# Mutating a minibinder against a Vibrio DNA-binding domain-containing protein

The target is a DNA-binding domain-containing protein from Vibrio, or possibly one domain of it.

Target sequence: MRLADLQQRFARALHYQASGERCDIVSDQFTADERMQIYRNNFVIGLSELLELSYPKTRLLLGEACFAQIARQHVLRVPLTQADVSSYGEGFETTLAQFPQVVEQVPCCREFVRFEWTIELCQLQ

Starting binder sequence: MKWSEDFLDSLFDILYNGELSPEEFADKLLSLLRSVSPNAKLERIDDNTKRVVFEGEEFIFRRR

All structures and binding outcomes here are computed predictions, not measurements.

Candidate 1. D9H/L11R changes the binder's first helix. The starting design has no reliable placement on the target, so its residues have no assignable contacts. Relative to that design, the pair seems to disfavor complex formation in the predictions. The mutant cannot be placed either, but exchanging a hydrophobic leucine for a charged arginine may disturb packing.

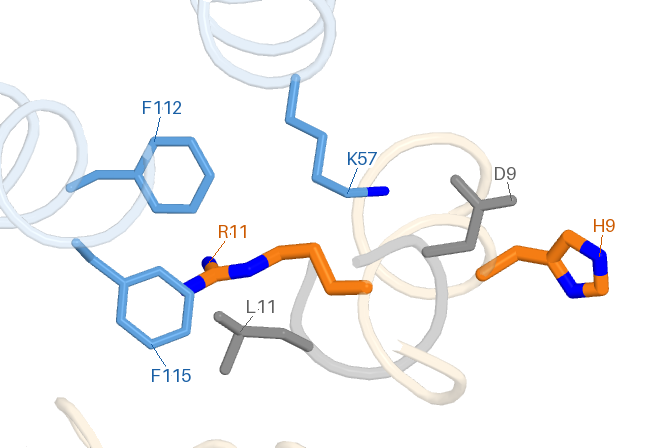
L11R and D9H with target K57, F112 and F115; in close-ups, old side chains are gray, new ones orange and target residues blue. Each close-up shows one of several predicted models, with close polar atoms joined by dashes; the text goes by what most predictions agree on, which may be fewer bonds.

Candidate 2. E19D/F25W shortens an acidic loop residue and enlarges an aromatic ring in the binder's second helix, neither with known partners. The model estimates that binding is about unchanged, and the starting design stays. No dependable contacts emerge to explain this, though both mutations preserve the side chain's general character.

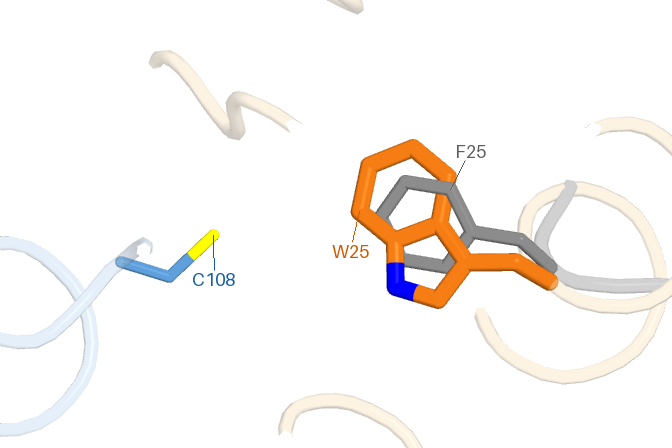
F25W with target C108, the old binder overlaid on the new pose.

Candidate 3. F59D/F61M replaces two phenylalanines in the binder's third strand. Following these mutations, the target is expected to be bound worse than by the starting design. The binding geometry remains unresolved. Losing two rings and introducing a charge could weaken either the binder's core or a hydrophobic binding surface.

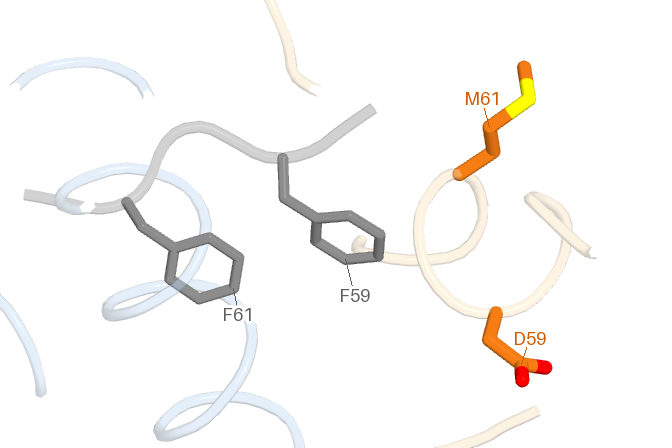
F59D and F61M, the old binder overlaid on the new pose, with no target residue near enough to draw.

Candidate 4. L11Q/L33K puts polar side chains in place of leucines in the binder's first and second helices. The predicted interface is likely worse than that of the starting design. There are no trustworthy contacts to inspect. Both polar replacements of L11 have now fared poorly, hinting that it needs to be hydrophobic, although neither is tested alone.

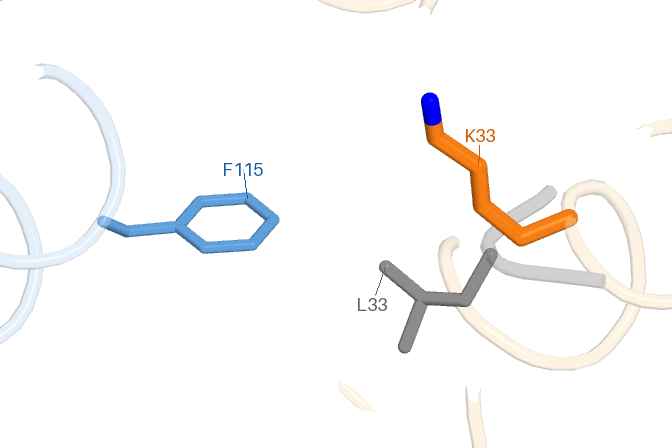
L33K with target F115.

Candidate 5. L8I/I60K changes two aliphatic residues with no established partners, in the binder's first helix and third strand. Relative to the starting design, the pair seems to leave predicted complex formation about the same. The binder can now be placed, however: its I8 rests against target K57 and F112, while its K60 grazes target C108 and E111. A defined position brings no clear gain, and the mutations are not kept.

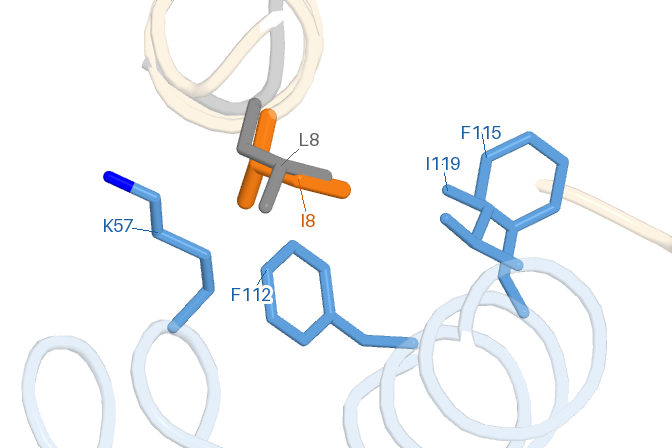
L8I with target K57, F112, F115 and I119, the old binder overlaid on the new pose.

Candidate 6. K2I/D9G removes two charges from the first helix of the starting design, whose contacts remain unknown. The model estimates that this diminishes binding. No reliable placement emerges, but glycine makes a backbone more flexible and may destabilize the helix.

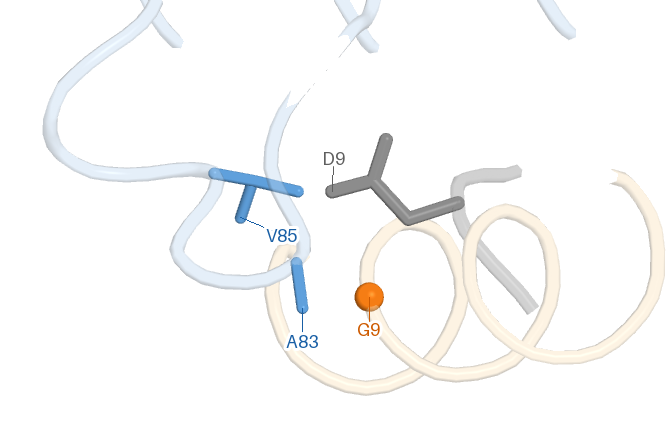
D9G with target A83 and V85, the old binder overlaid on the new pose.

Candidate 7. D9N/L15E neutralizes an aspartate and turns a leucine into an acid, both in the binder's first helix. With these mutations, the target is predicted to be bound worse than by the starting design. The complex is still uncertain. If binder L15 is normally buried, a charge there could be costly.

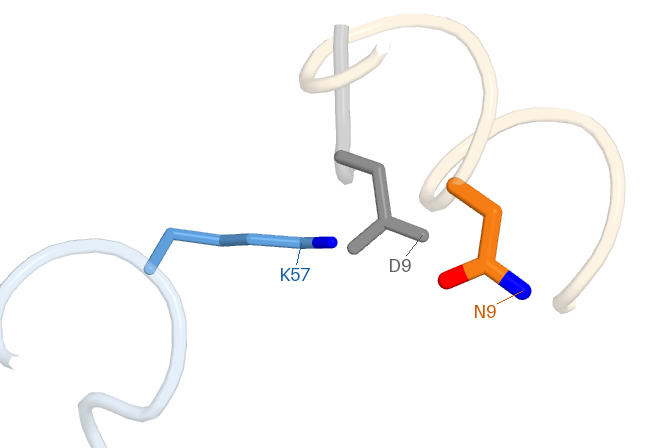
D9N with target K57, the old binder overlaid on the new pose.

Candidate 8. D9E/E55W lengthens the same aspartate and puts tryptophan in a binder loop. The modelled interface is likely worse than the starting design's, with no contacts to explain why. Every replacement of D9 has accompanied a loss, even this one that keeps the charge. Aspartate may suit the position, but a second mutation always clouds the comparison.

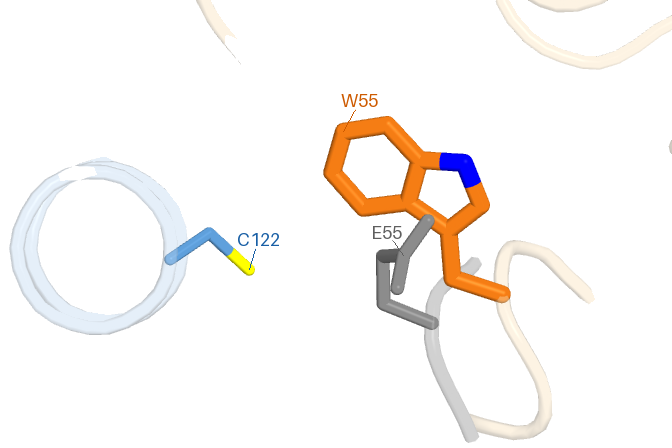
E55W with target C122.

Candidate 9. E5R/F54Y reverses a charge in the binder's first helix and adds a hydroxyl to a ring in its second strand. Compared with the starting design, the pair appears to disfavor complex formation in the model. Its placement is unresolved, so either the positive charge or the more polar ring could be responsible.

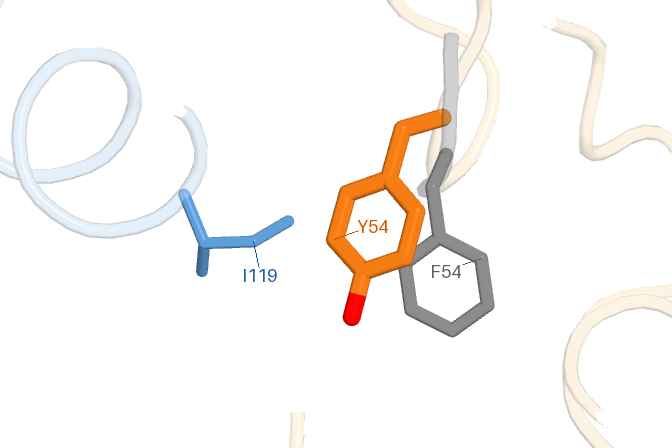
F54Y with target I119, the old binder overlaid on the new pose.

Candidate 10. F7Y/F54V alters phenylalanines in the binder's first helix and second strand, neither with assigned contacts. The model estimates weaker binding and again offers no dependable geometry. Valine may leave a gap where a ring used to sit, while tyrosine's hydroxyl could be hard to bury.

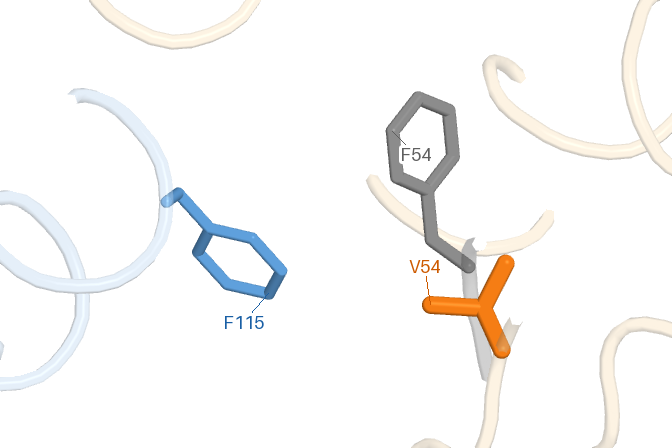
F54V with target F115.

Candidate 11. E58Q/F59K removes an acid and swaps a ring for lysine in the binder's third strand. Afterward, the target is expected to be bound worse than by the starting design, which remains the best design so far. Contacts are still undefined. Charges of both signs at binder position 59 have accompanied losses, suggesting that the phenylalanine matters.

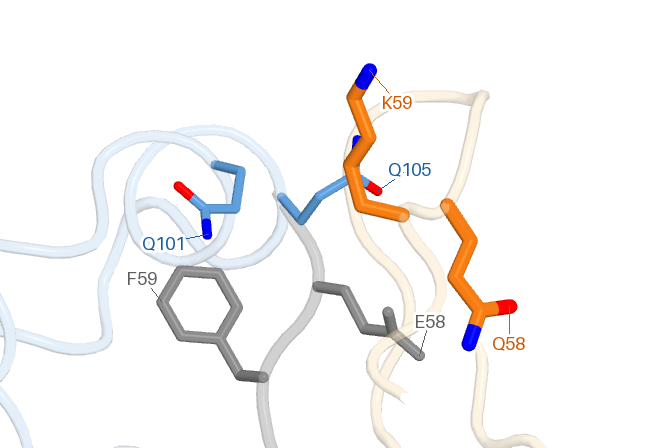
F59K and E58Q with target Q101 and Q105, the old binder overlaid on the new pose.

Candidate 12. E5Q/Y16F removes a charge and a hydroxyl from the binder's first helix, at positions with no known partners. The predicted interface is likely better than the starting design's, and this becomes the best design so far. The binder now has a defined position: its Q5 hydrogen-bonds to target K57, and its F16 lies against target L61, C108 and F112. That nonpolar patch plausibly prefers a ring without a hydroxyl, although either mutation could supply the gain.

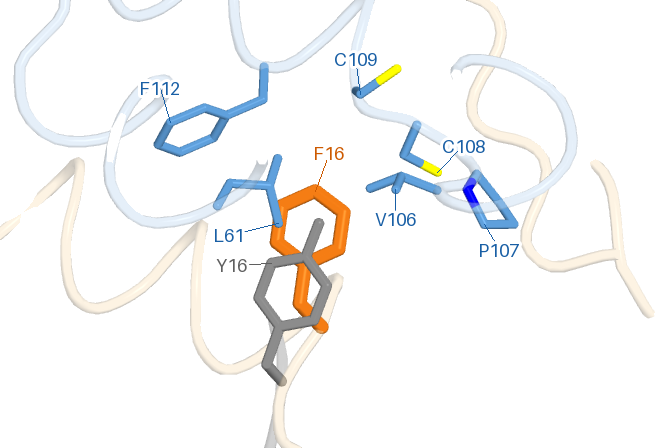
Y16F with target L61, V106, P107, C108, C109 and F112.

Candidate 13. F16N/L33F replaces the binder ring that touches target L61, C108 and F112, along with the second-helix leucine that touches target F115. Relative to the best design so far, the pair seems to disfavor predicted complex formation strongly, and it is dropped. The binder loses its reliable placement. Asparagine is probably too small and polar for the patch, and phenylalanine may fit poorly in the leucine's space.

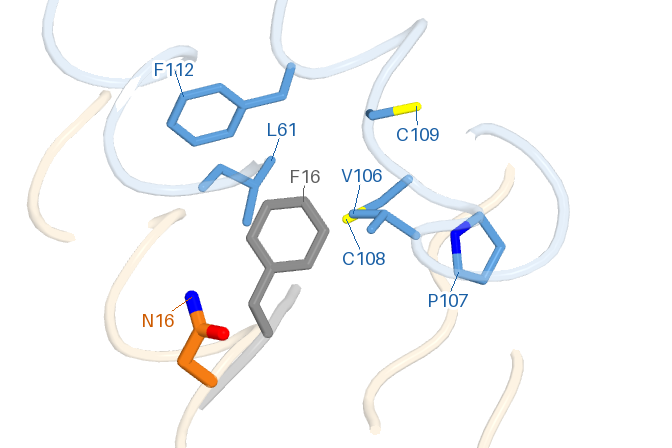
F16N with target L61, V106, P107, C108, C109 and F112.

Candidate 14. L33I/F59W changes two binder residues that meet target F115; F59, on the third strand, also lies against target E111 and R114. The model estimates that binding is greatly diminished, so neither mutation is kept. The mutant has no dependable position on the target. Both new residues are hydrophobic, which suggests that shape matters too: isoleucine branches closer to the backbone than leucine, and tryptophan needs more room than phenylalanine.

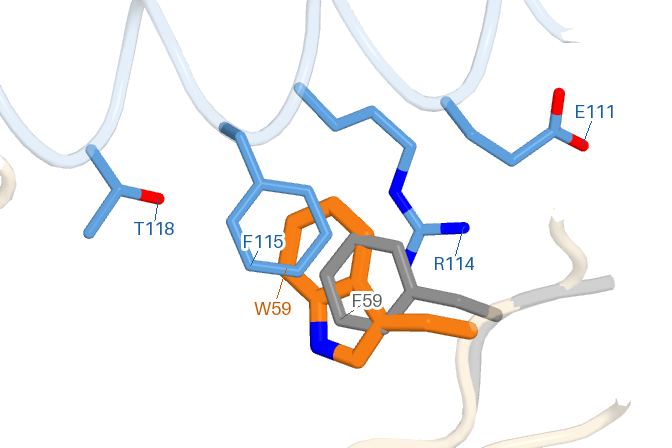
F59W with target E111, R114, F115 and T118, the variant overlaid on the earlier design's pose.

Candidate 15. F12L/R62T replaces a first-helix ring that contacts target L61 and F112, and a third-strand arginine that brushes target P107 and C108. Following these mutations, the target is predicted to be bound better than by the best design so far, and both are carried forward. Binder L12 keeps the ring's partners and adds target K57, while T62 makes the same light contacts as the arginine. Elsewhere, binder S4 gains a hydrogen bond to target Q123, and binder D9 and F54 meet target K57 and I119, respectively. Binder W3 leaves target F115, T118 and I119. The smaller leucine may let the helix settle differently, though its effect is not isolated.

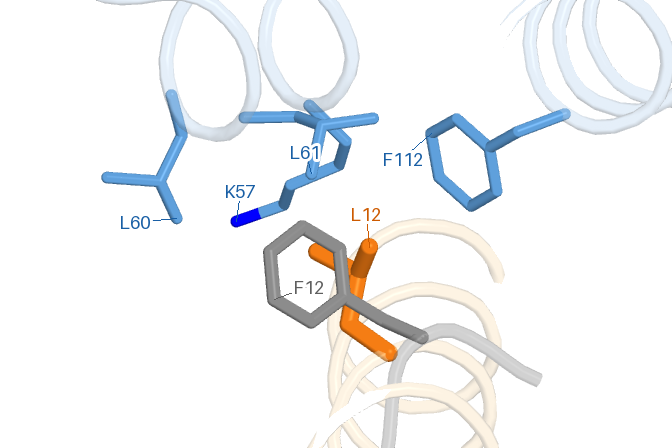
F12L with target K57, L60, L61 and F112.

Candidate 16. F7G/I60D changes a first-helix residue resting on target F115 and I119, and a third-strand residue whose backbone hydrogen-bonds to target E111. The computed interface is likely far worse than that of the best design so far, and the pair is discarded. The binder shifts, with G7 making no stable contact and D60 only grazing target E111. Binder S4, L8 and L11 lose their respective contacts with target Q123, E116 and F115. Binder W3 returns to target F115 and I119, and binder Q5 regains a hydrogen bond to target K57. Glycine probably costs both packing and helix stability, while aspartate may repel target E111.

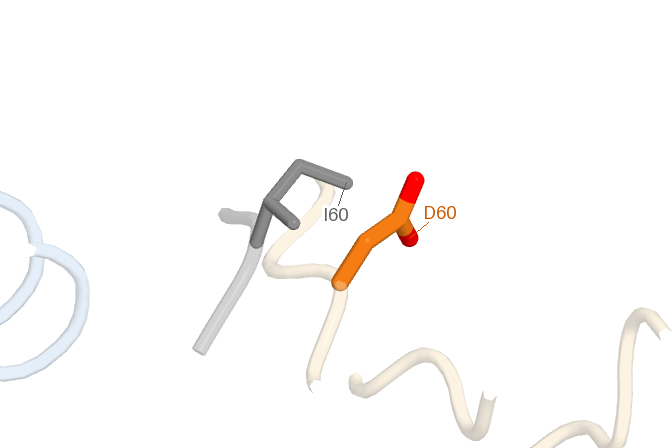
I60D, the old binder overlaid on the new pose, with no target residue near enough to draw.

Candidate 17. L12W/E57D enlarges the binder leucine touching target K57, L61 and F112, and shortens the third-strand glutamate that forms a salt bridge with target R114. Against the best design so far, the pair seems to disfavor complex formation in the model, and it is not kept. Binder D57 preserves the salt bridge, and W12 contacts target L60, L61 and F112. The contacts that binder S4, D9 and F54 gained in candidate 15 disappear, and those of W3 return. This reversal suggests that an aromatic ring at binder position 12 seats the helix less favorably, although E57D may contribute.

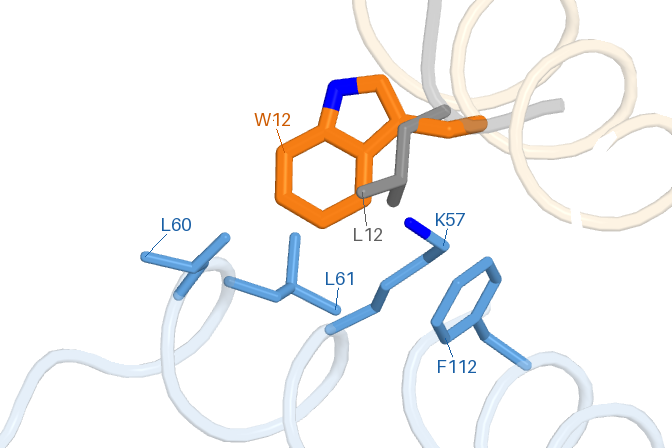
L12W with target K57, L60, L61 and F112.

Candidate 18. M1S/Q5S replaces the binder's N-terminal methionine, which has no lasting target contact, and the first-helix glutamine that now simply rests against target K57. The model estimates that this boosts binding, and both mutations are kept. Binder S1 hydrogen-bonds to target Q123, and binder S5 to target K57. Serine's short side chain may form these bonds with little loss of flexibility, but the two contributions cannot be separated.

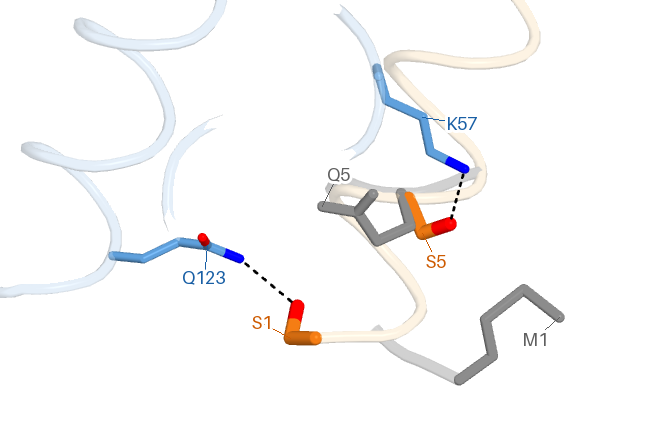
Q5S and M1S with target K57 and Q123, the old binder overlaid on the new pose.

Candidate 18 is the best design overall, carrying M1S/E5S/F12L/Y16F/R62T relative to the start. It is predicted to bind far better than the starting design, with a confidently modelled interface.

Final binder sequence: SKWSSDFLDSLLDILFNGELSPEEFADKLLSLLRSVSPNAKLERIDDNTKRVVFEGEEFIFTRR

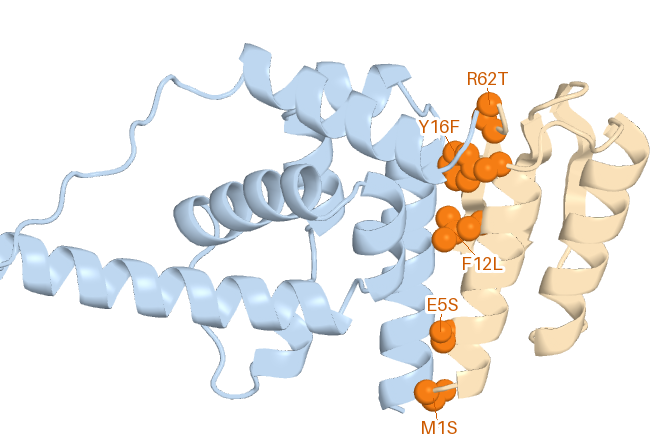
The whole final complex, with the target pale blue, the binder pale orange and side chains that differ from the start as orange spheres.

The predictions favor a closely fitted hydrophobic surface over target L61, F112, F115 and I119. The binder's first helix supplies F7, L8, L11 and L12, while its L33, F54, F59 and F61 converge on target F115. Binder F16 extends this surface to target L6, L61 and V106. The favored designs have leucine at position 12 and phenylalanine at 7, 16, 54 and 59, though these preferences are inferred from paired mutations.

Around that surface, the predictions favor polar partners. Binder S1 and S4 hydrogen-bond to target Q123, and target K57 takes a hydrogen bond from binder S5 and a salt bridge from binder D9. On the third strand, binder E57 pairs with target R114, the backbones of binder E58 and I60 bond to target R114 and E111 respectively, and binder T62 rests on target P107.

The predictions argue against polar or charged replacements in the hydrophobic surface, glycine in the first helix, replacing binder D9, and an acid at binder position 60 beside target E111. Extra bulk also calls for caution, since candidates with tryptophan at binder position 12 or 59, or phenylalanine at 33, are all predicted to bind worse.